The target was a UBA domain-containing protein from Pentapetalae, possibly a single domain of it, with the sequence: MSRQTSPGSSGDPIADKYITSGLNRDAVPLAVANFGDNPTKVREFADHYTRLRDMGFSSNAVGEALLMFDNDTEKALAYLLNNSS

The starting design was a minibinder of 93 residues: SSERLMRAFARAARVVFREHFIRPGMDARRKREVASVALELVADLLRSEPRLRSAEEFFEIFKKDFERLAERADLSDERVERGLERIRRRAIQ

Computed backbone of the complex, before any changes:
């Protein structure tokens, strides 16, 4: 949280590029850390993240589930629905 | 307000899918099929323009979409009907 002091994401130009293009600020650092500067994978991950967040799952739960299941959104959601929260 | 309505439907759908269609000990492949319906339904919500419709009109579009997707996945008609009633109550009221 306090590490980010400028628009876009505190000195990570790869993440800043994706955030500036309109992708979710919370999703992009996770996607870049796990897939690198891969536009297809980063955008796909951010889309899946936003969809699950809009269903009301917490930021931490969504990130964990998507990474746990290698961005397989069906498996991630099946896992999230199976938990009571 | 239209964004709020969309999120209310998505959150209500989460509750219904968890409580009406996911069972303890349920086959993992079947859970993924149920999750696929939920994902497609939410994706359709994100693409809709609810600001152009009343909440009731939006619900009818959502209902037709849910029924179509549920039929494709062979979800119980009775559970779908109860689920839709619950979604209506939670998202509109």
């Amino acid at each position: 949280m306090s590490r980010q002091t400028s628009p876009g994401s505190s000195g990570d130009p790869i993440a800043d590029k994706y955030i500036t293009s309109g992708l979710n600020r919370d999703a992009v650092p996770l996607a870049v850390a796990n897939f690198g500067d891969n536009p297809t994978k980063v955008r796909e991950f951010a889309d899946h993240y936003t969809r699950l967040r809009d269903m009301g799952f917490s930021s931490n739960a969504v990130g964990e589930a998507l990474l746990m299941f290698d961005n397989d959104t069906e498996k991630a959601l099946a896992y999230l629905l199976n938990n009571s929260s | 307000s239209s964004e709020r309505l969309m999120r209310a439907f998505a959150r209500a759908a989460r509750v219904v899918f968890r409580e009406h269609f996911i069972r303890p000990g349920m086959d993992a492949r079947r859970k993924r099929e149920v999750a696929s319906v939920a994902l497609e339904l939410v994706a359709d919500l994100l693409r809709s323009e609810p600001r152009l419709r009343s909440a009731e009109e939006f619900f009818e579009i959502f209902k037709k979409d849910f029924e179509r997707l549920a039929e494709r996945a062979d979800l119980s008609d009775e559970r779908v009907e109860r689920g839709l009633e619950r979604i209506r109550r939670r998202a509109i009221q």

The site was a mostly helical patch where the target's nonpolar Met55, Phe57, Leu77, Ala78 and Leu81 lay among the charged Arg51, Asp54, Glu74 and Lys75. The binder's first helix ran past Asp54, Met55 and the following loop, while its second lay against the stretch from Thr73 to Asn82 and reached across to Arg51. Below, residues numbered 46 or lower are the binder's, and those from 47 upward are the target's. All structures and outcomes were computed predictions, and none was measured in an experiment.

The first round changed arginine 7 to proline and arginine 14 to tryptophan. Arg7 had formed a salt bridge with Asp54, while Arg14 had lain against Met55, Gly56 and Phe57 and hydrogen-bonded to the Met55 backbone. Predicted binding was far weaker, and no reliable pose emerged. Proline may have disturbed the helix, or the rigid indole may have fitted poorly.

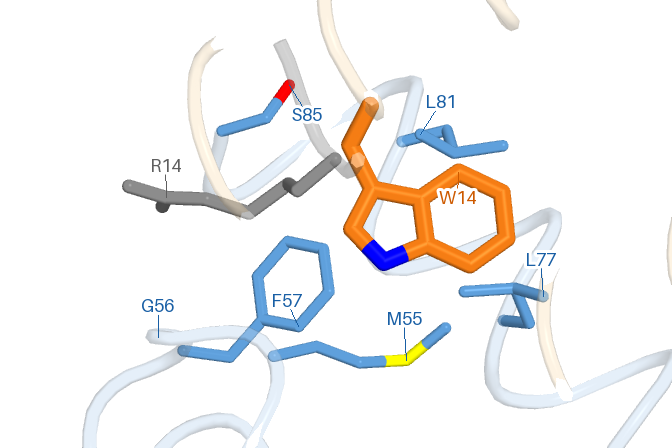
Arginine 14 to tryptophan is shown near Met55, Gly56 and Phe57, with the old side chain gray, the new one orange and target residues blue. These views use one predicted model apiece and draw its polar contacts as dashes; the description keeps to bonds found in a majority of the models.

Next came arginine 14 to tyrosine, at the same contact with Met55 and the loop, and leucine 46 to histidine, where leucine had grazed Arg51 and Asp54. The modelled interaction got much weaker. The binder could not be placed with confidence, so neither ring could be singled out as the cause.

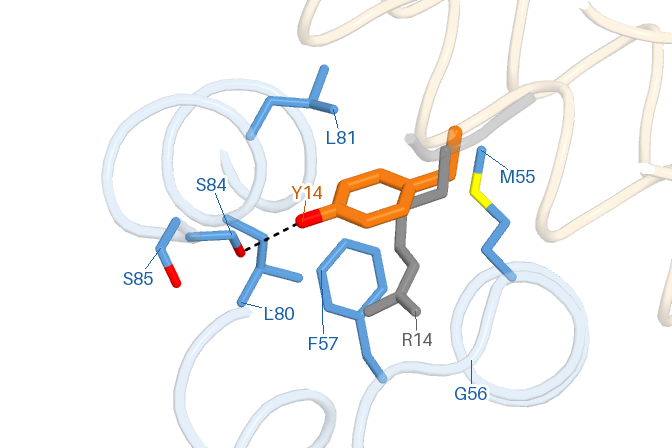
Arginine 14 to tyrosine is shown beside the target's Met55, Gly56 and Phe57.

Round three changed arginine 32 to serine and alanine 35 to leucine. Arg32 had leaned on Lys75, and Ala35 on Leu77 and Ala78. The pair was predicted to diminish binding sharply and gave no dependable pose. Alanine lets helices approach closely, and leucine plausibly held them apart.

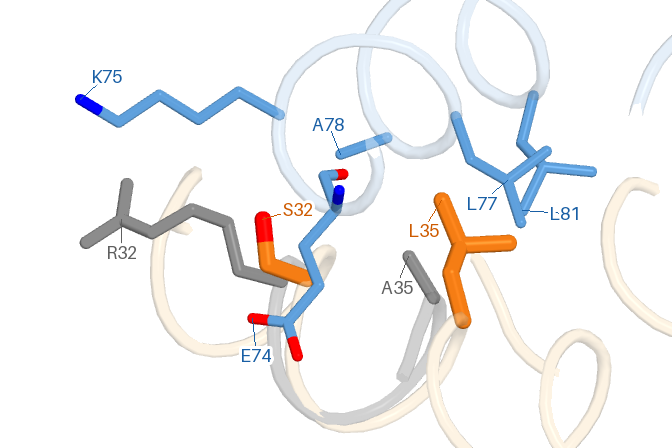
Alanine 35 to leucine and arginine 32 to serine are laid onto the earlier pose, near the target's Lys75, Leu77 and Ala78.

In round four, methionine 6 to isoleucine altered a glancing contact with Asp54, and arginine 14 to glutamine altered the hydrogen-bond donor to Met55. This variant was predicted to bind worse. Ile6 found no steady partner, and Gln14 touched Met55 and Phe57 without the hydrogen bond. Elsewhere, Ile22 reached Asn82 and Ser36 lost its packing against Glu74. Either substitution could have been responsible.

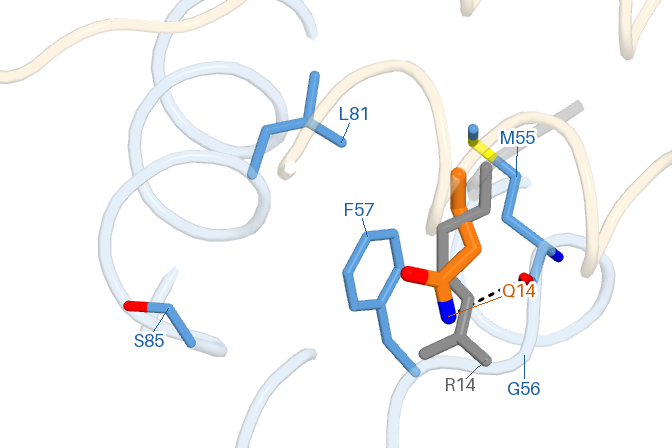
Arginine 14 to glutamine is shown with the target's Met55, Gly56 and Phe57.

Round five combined valine 15 to arginine with alanine 38 to leucine. Val15 had made no lasting contact, and Ala38 had only just reached Met55 and Leu77. Predicted binding was stronger, and both substitutions were carried forward into the best design so far. Leu38 rested against Met55, Leu77 and Leu81, although Phe17 and Arg18 gave up Leu81 and Arg14 gave up Gly56. Since Arg15 had no steady partner, filling a nonpolar gap was the likelier explanation, though it was not tested alone.

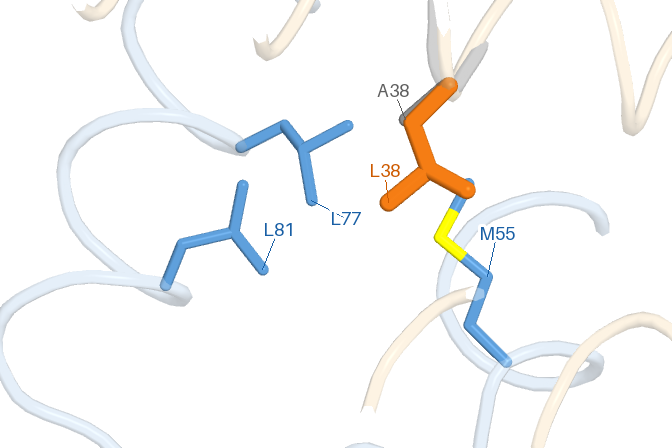
Alanine 38 to leucine is shown among the target's Met55, Leu77 and Leu81.

On that background, round six changed arginine 7 to lysine and arginine 14 to alanine. Arg7 had paired with Asp54, and Arg14 had bonded to the backbones of Met55 and Ser85. Predicted binding stayed about the same, and the variant was not kept. Lys7 touched Asp54 without a salt bridge, Ala14 still met Met55 and Phe57, and Arg18 and Lys31 gained packing. The arginines' polar bonds thus seemed dispensable, or at least replaceable.

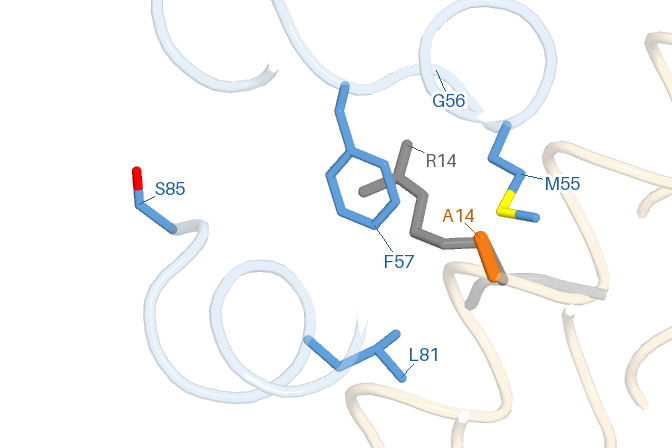
Arginine 14 to alanine is shown near the target's Met55, Phe57 and Ser85.

The seventh round tried alanine 35 to histidine, against Leu77 and Ala78, with valine 42 to glutamate, against Arg51 and Met55. The result was expected to be a much weaker binder and had no trustworthy pose. Crowding at position 35 and a charge beside Met55 were both plausible causes.

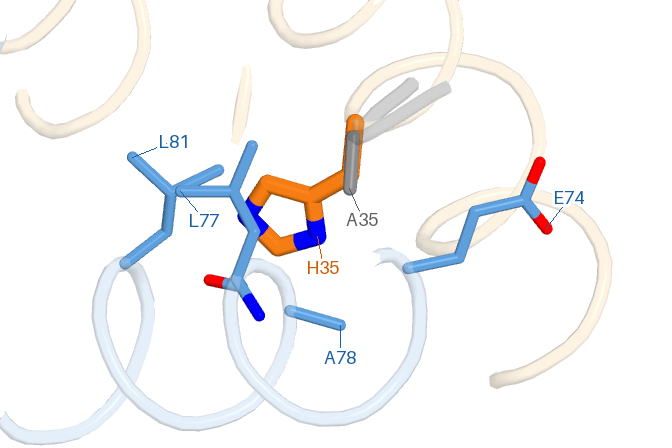
Alanine 35 to histidine is laid onto the earlier pose beside the target's Leu77 and Ala78.

Round eight changed arginine 7 to asparagine, at the Asp54 salt bridge, and leucine 38 to alanine, at the contact with Met55, Leu77 and Leu81. Predicted binding fell steeply, leaving the pose uncertain. Lost nonpolar packing probably contributed, but the starting design had docked with Ala38, so asparagine may have mattered too.

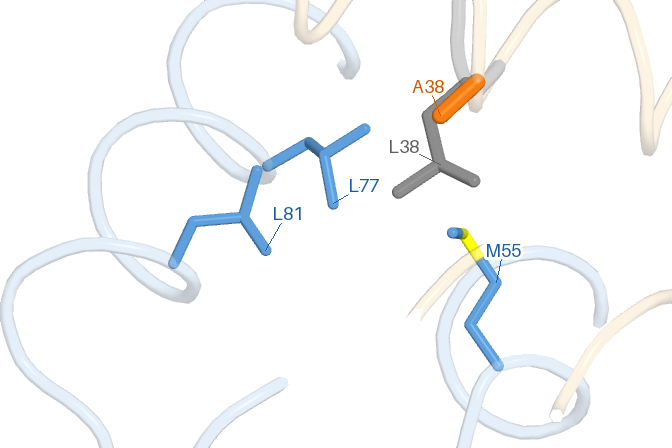
Leucine 38 to alanine is shown with the target's Met55, Leu77 and Leu81.

Round nine brought arginine 7 to aspartate, again opposite Asp54, and lysine 31 to histidine, where lysine had hydrogen-bonded to Asn82. The modelled interaction became far weaker. No reliable complex was available to explain this, although Asp7 might have repelled Asp54, and histidine has less reach than lysine.

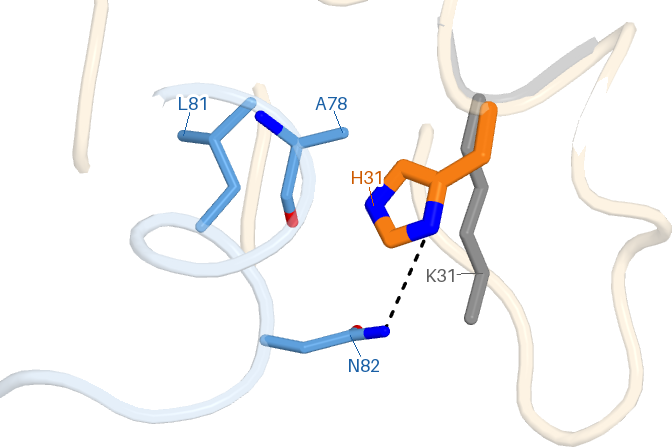
Lysine 31 to histidine is shown near the target's Ala78, Leu81 and Asn82.

The tenth round changed lysine 31 to proline and leucine 39 to phenylalanine. Lys31 had bonded to Asn82, and Leu39 had nestled against Thr73, Glu74 and Leu77. The variant was predicted to bind far worse. Pro31 touched Asn82 without a hydrogen bond, while Phe39 met Arg51 and Thr73 but left Glu74 and Leu77. The ring apparently did not fit leucine's place, and proline may have strained the helix.

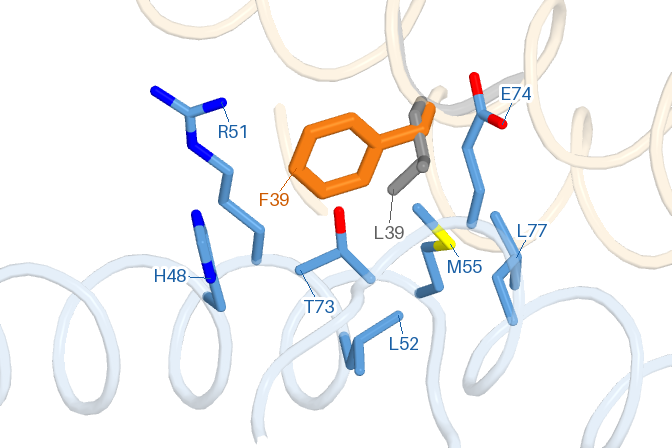
Leucine 39 to phenylalanine is shown among the target's Arg51, Thr73, Glu74 and Leu77.

Round eleven paired alanine 10 to leucine with leucine 38 to isoleucine. Both old residues had touched Met55, and Leu38 had also covered Leu77 and Leu81. Predicted binding was much weaker. Leu10 only brushed Asp54 and Met55, Ile38 kept Leu77 alone, and Arg11 also lost Met55. Extra bulk at position 10, or branching near the backbone at 38, may have loosened the packing around that methionine.

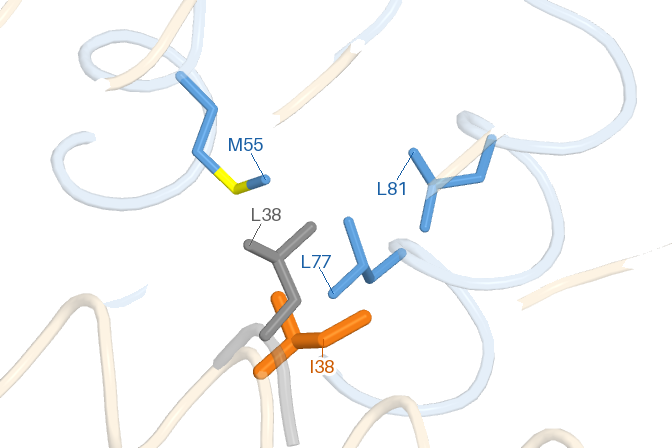
Leucine 38 to isoleucine is shown against the target's Met55, Leu77 and Leu81.

In round twelve, arginine 7 to leucine replaced the partner of Asp54, and valine 42 to glutamate replaced a neighbor of Arg51 and Met55. Together they were predicted to diminish binding greatly. Leu7 still touched Asp54, and Glu42 kept both neighbors while forming a salt bridge with Arg51. That bridge perhaps failed to repay the cost of stripping water from a carboxylate beside Met55, though the charge lost at position 7 could also have counted.

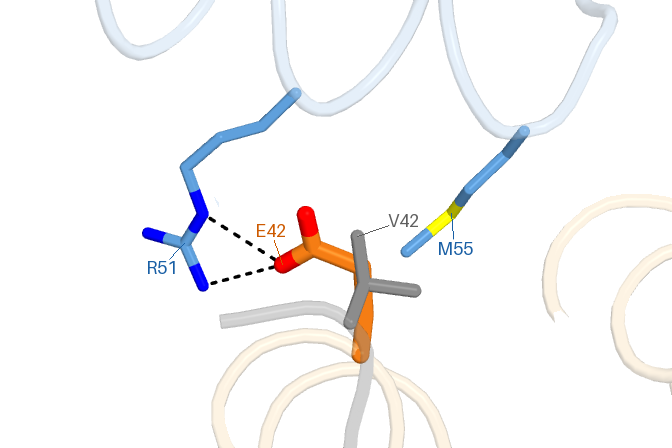
Valine 42 to glutamate is shown with the target's Arg51 and Met55.

Round thirteen changed lysine 31 to arginine, at the Asn82 hydrogen bond, and leucine 39 to alanine, against Thr73, Glu74 and Leu77. The modelled interaction weakened markedly. Arg31 preserved the bond, but the binder shifted, placing Ala39 against Glu74, Leu77 and Ala78 and rearranging the first helix's hydrogen bonds to the target. Leucine's bulk may have helped hold the helices in register.

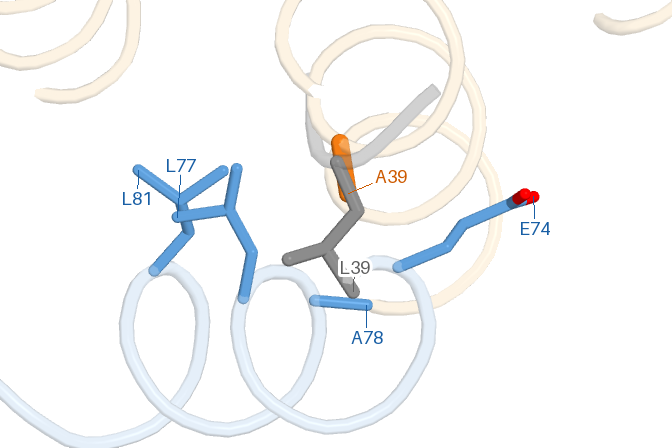
Leucine 39 to alanine is shown near the target's Glu74, Leu77 and Ala78, with the old binder laid onto the new pose.

Leucine 39 to isoleucine and valine 42 to phenylalanine followed in round fourteen. Between them, the old residues had covered Arg51, Met55, Thr73, Glu74 and Leu77. This design was expected to be a far weaker binder, and its placement was unresolved. Both positions had stayed nonpolar, which suggested that shape mattered as well as hydrophobicity.

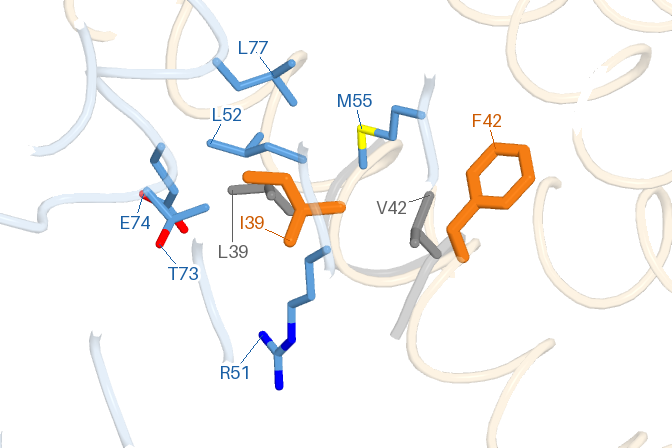
Leucine 39 to isoleucine and valine 42 to phenylalanine are shown near the target's Arg51, Met55, Thr73 and Leu77.

Round fifteen joined lysine 31 to histidine, opposite Asn82, with leucine 38 to methionine, over Met55, Leu77 and Leu81. Predicted binding was far weaker, with no dependable pose. Flexible methionine may have filled the gap less well, but His31 had also appeared in round nine and could have been the cause.

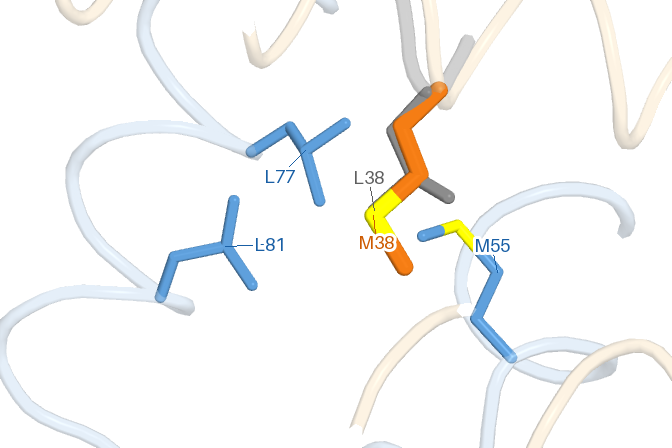
Leucine 38 to methionine is shown beside the target's Met55, Leu77 and Leu81.

The sixteenth round changed arginine 4 to glutamate and methionine 6 to arginine. Arg4 had lacked a steady partner, and Met6 had skimmed Asp54. The variant was predicted to bind worse. Neither new residue held a contact, and Arg18 gained packing against Ser84, so the contacts did not explain the loss.

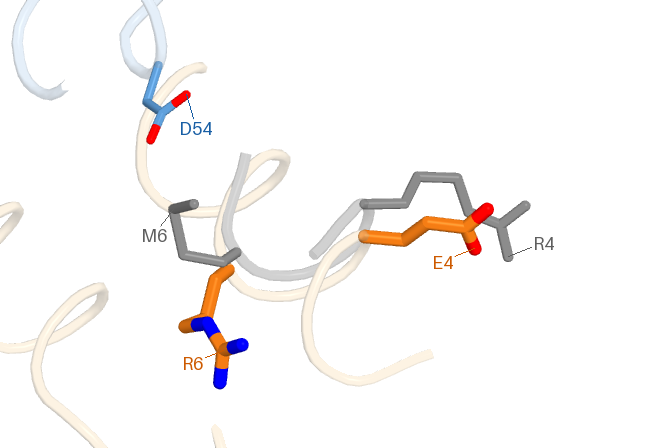
Methionine 6 to arginine and arginine 4 to glutamate are shown with the target's Asp54.

Round seventeen tried arginine 14 to serine and valine 42 to threonine. Arg14 had engaged Met55, Phe57 and Ser85, and Val42 had touched Arg51 and Met55. The modelled interaction was essentially unchanged, and the best design so far stood. Ser14 retained Met55, including the backbone bond, and Phe57, while Thr42 kept only Met55. Threonine's valine-like shape probably helped, as might new packing by Arg18 and Lys31.

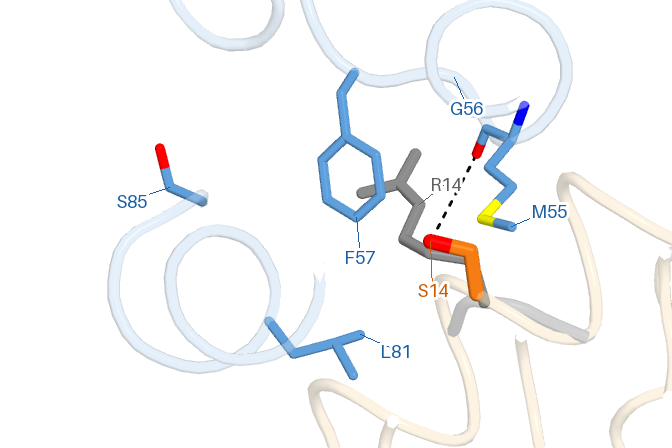
Arginine 14 to serine is shown near the target's Met55, Phe57 and Ser85.

Round eighteen changed arginine 7 to lysine and leucine 46 to glutamate. Arg7 had formed its salt bridge with Asp54, which Leu46 had scarcely reached. The pair was predicted to boost binding, and both were carried forward. Lys7 lay against Asp54, and Glu46 formed a salt bridge with Arg51 despite the like charges of nearby Asp47 and Asp54. Leu39 and Ala43 also gained contact with Arg51. This gathering around Arg51 was the likely benefit, although neither substitution was tested alone.

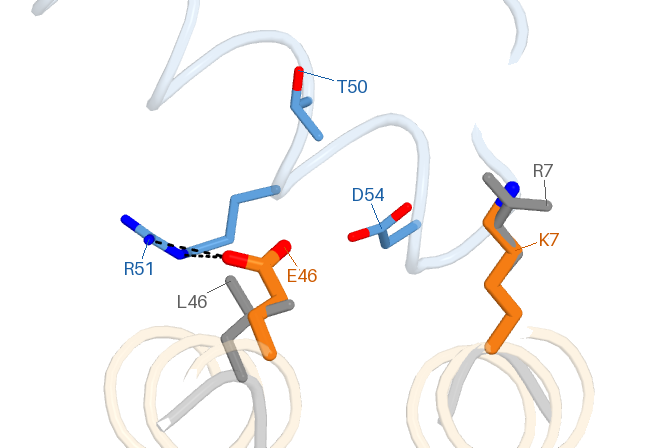
Leucine 46 to glutamate and arginine 7 to lysine are shown with the target's Thr50, Arg51 and Asp54.

Round nineteen changed arginine 18 to leucine and glutamate 46 to tryptophan. Arg18 had bonded to the Ser84 backbone and touched Ser85, and Glu46 had paired with Arg51. Predicted binding was much weaker than for the best design so far. Leu18 settled against Leu81, Trp46 only grazed Asp47, Arg51 and Asp54, and Leu39 lost Arg51. Losing polar bonds at both ends of the site probably outweighed the new packing.

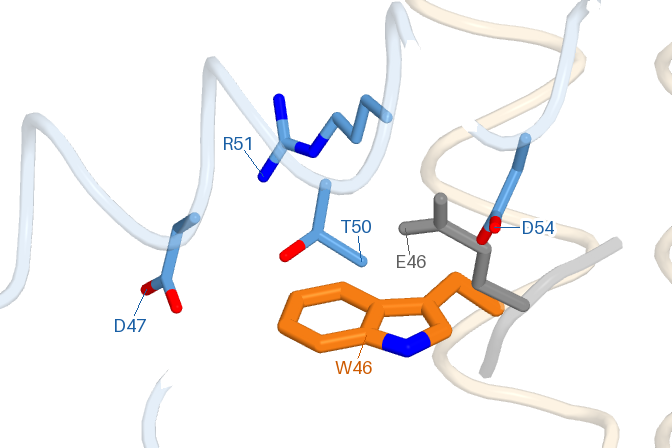
Glutamate 46 to tryptophan is shown near the target's Asp47, Arg51 and Asp54.

The best design overall came from round eighteen and was predicted to bind far better than the start, with a confidently modelled interface. It carried arginine 7 to lysine, valine 15 to arginine, alanine 38 to leucine and leucine 46 to glutamate: SSERLMKAFARAARRVFREHFIRPGMDARRKREVASVLLELVADLERSEPRLRSAEEFFEIFKKDFERLAERADLSDERVERGLERIRRRAIQ

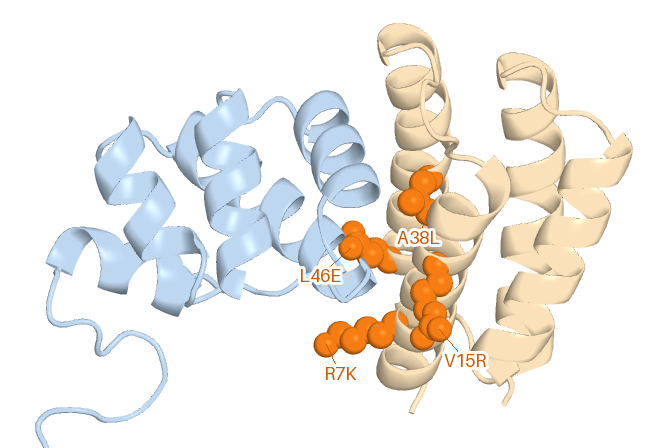
The whole final complex is shown with the target pale blue, the binder pale orange and the side chains that differ from the start as orange spheres.

Against this target, the predictions favored a closely fitted nonpolar face on the binder's second helix: a small alanine at 35 against Leu77 and Ala78, leucine at 38 across Met55, Leu77 and Leu81, leucine at 39 against Thr73, Glu74 and Leu77, and a compact, uncharged valine or threonine at 42. Around that face they favored glutamate at 46 for Arg51, a positive side chain at 7 near Asp54, and retention of Met6, Ala10, Arg18 and Lys31. Position 14 accepted alanine or serine as well as arginine. Because substitutions came in pairs, the things to avoid remained inferences: proline in the helices, aromatic rings at 14 or 46, bulk at 10, 35 or 42, a negative charge at 7 or 42, and even conservative replacements for the leucines at 38 and 39.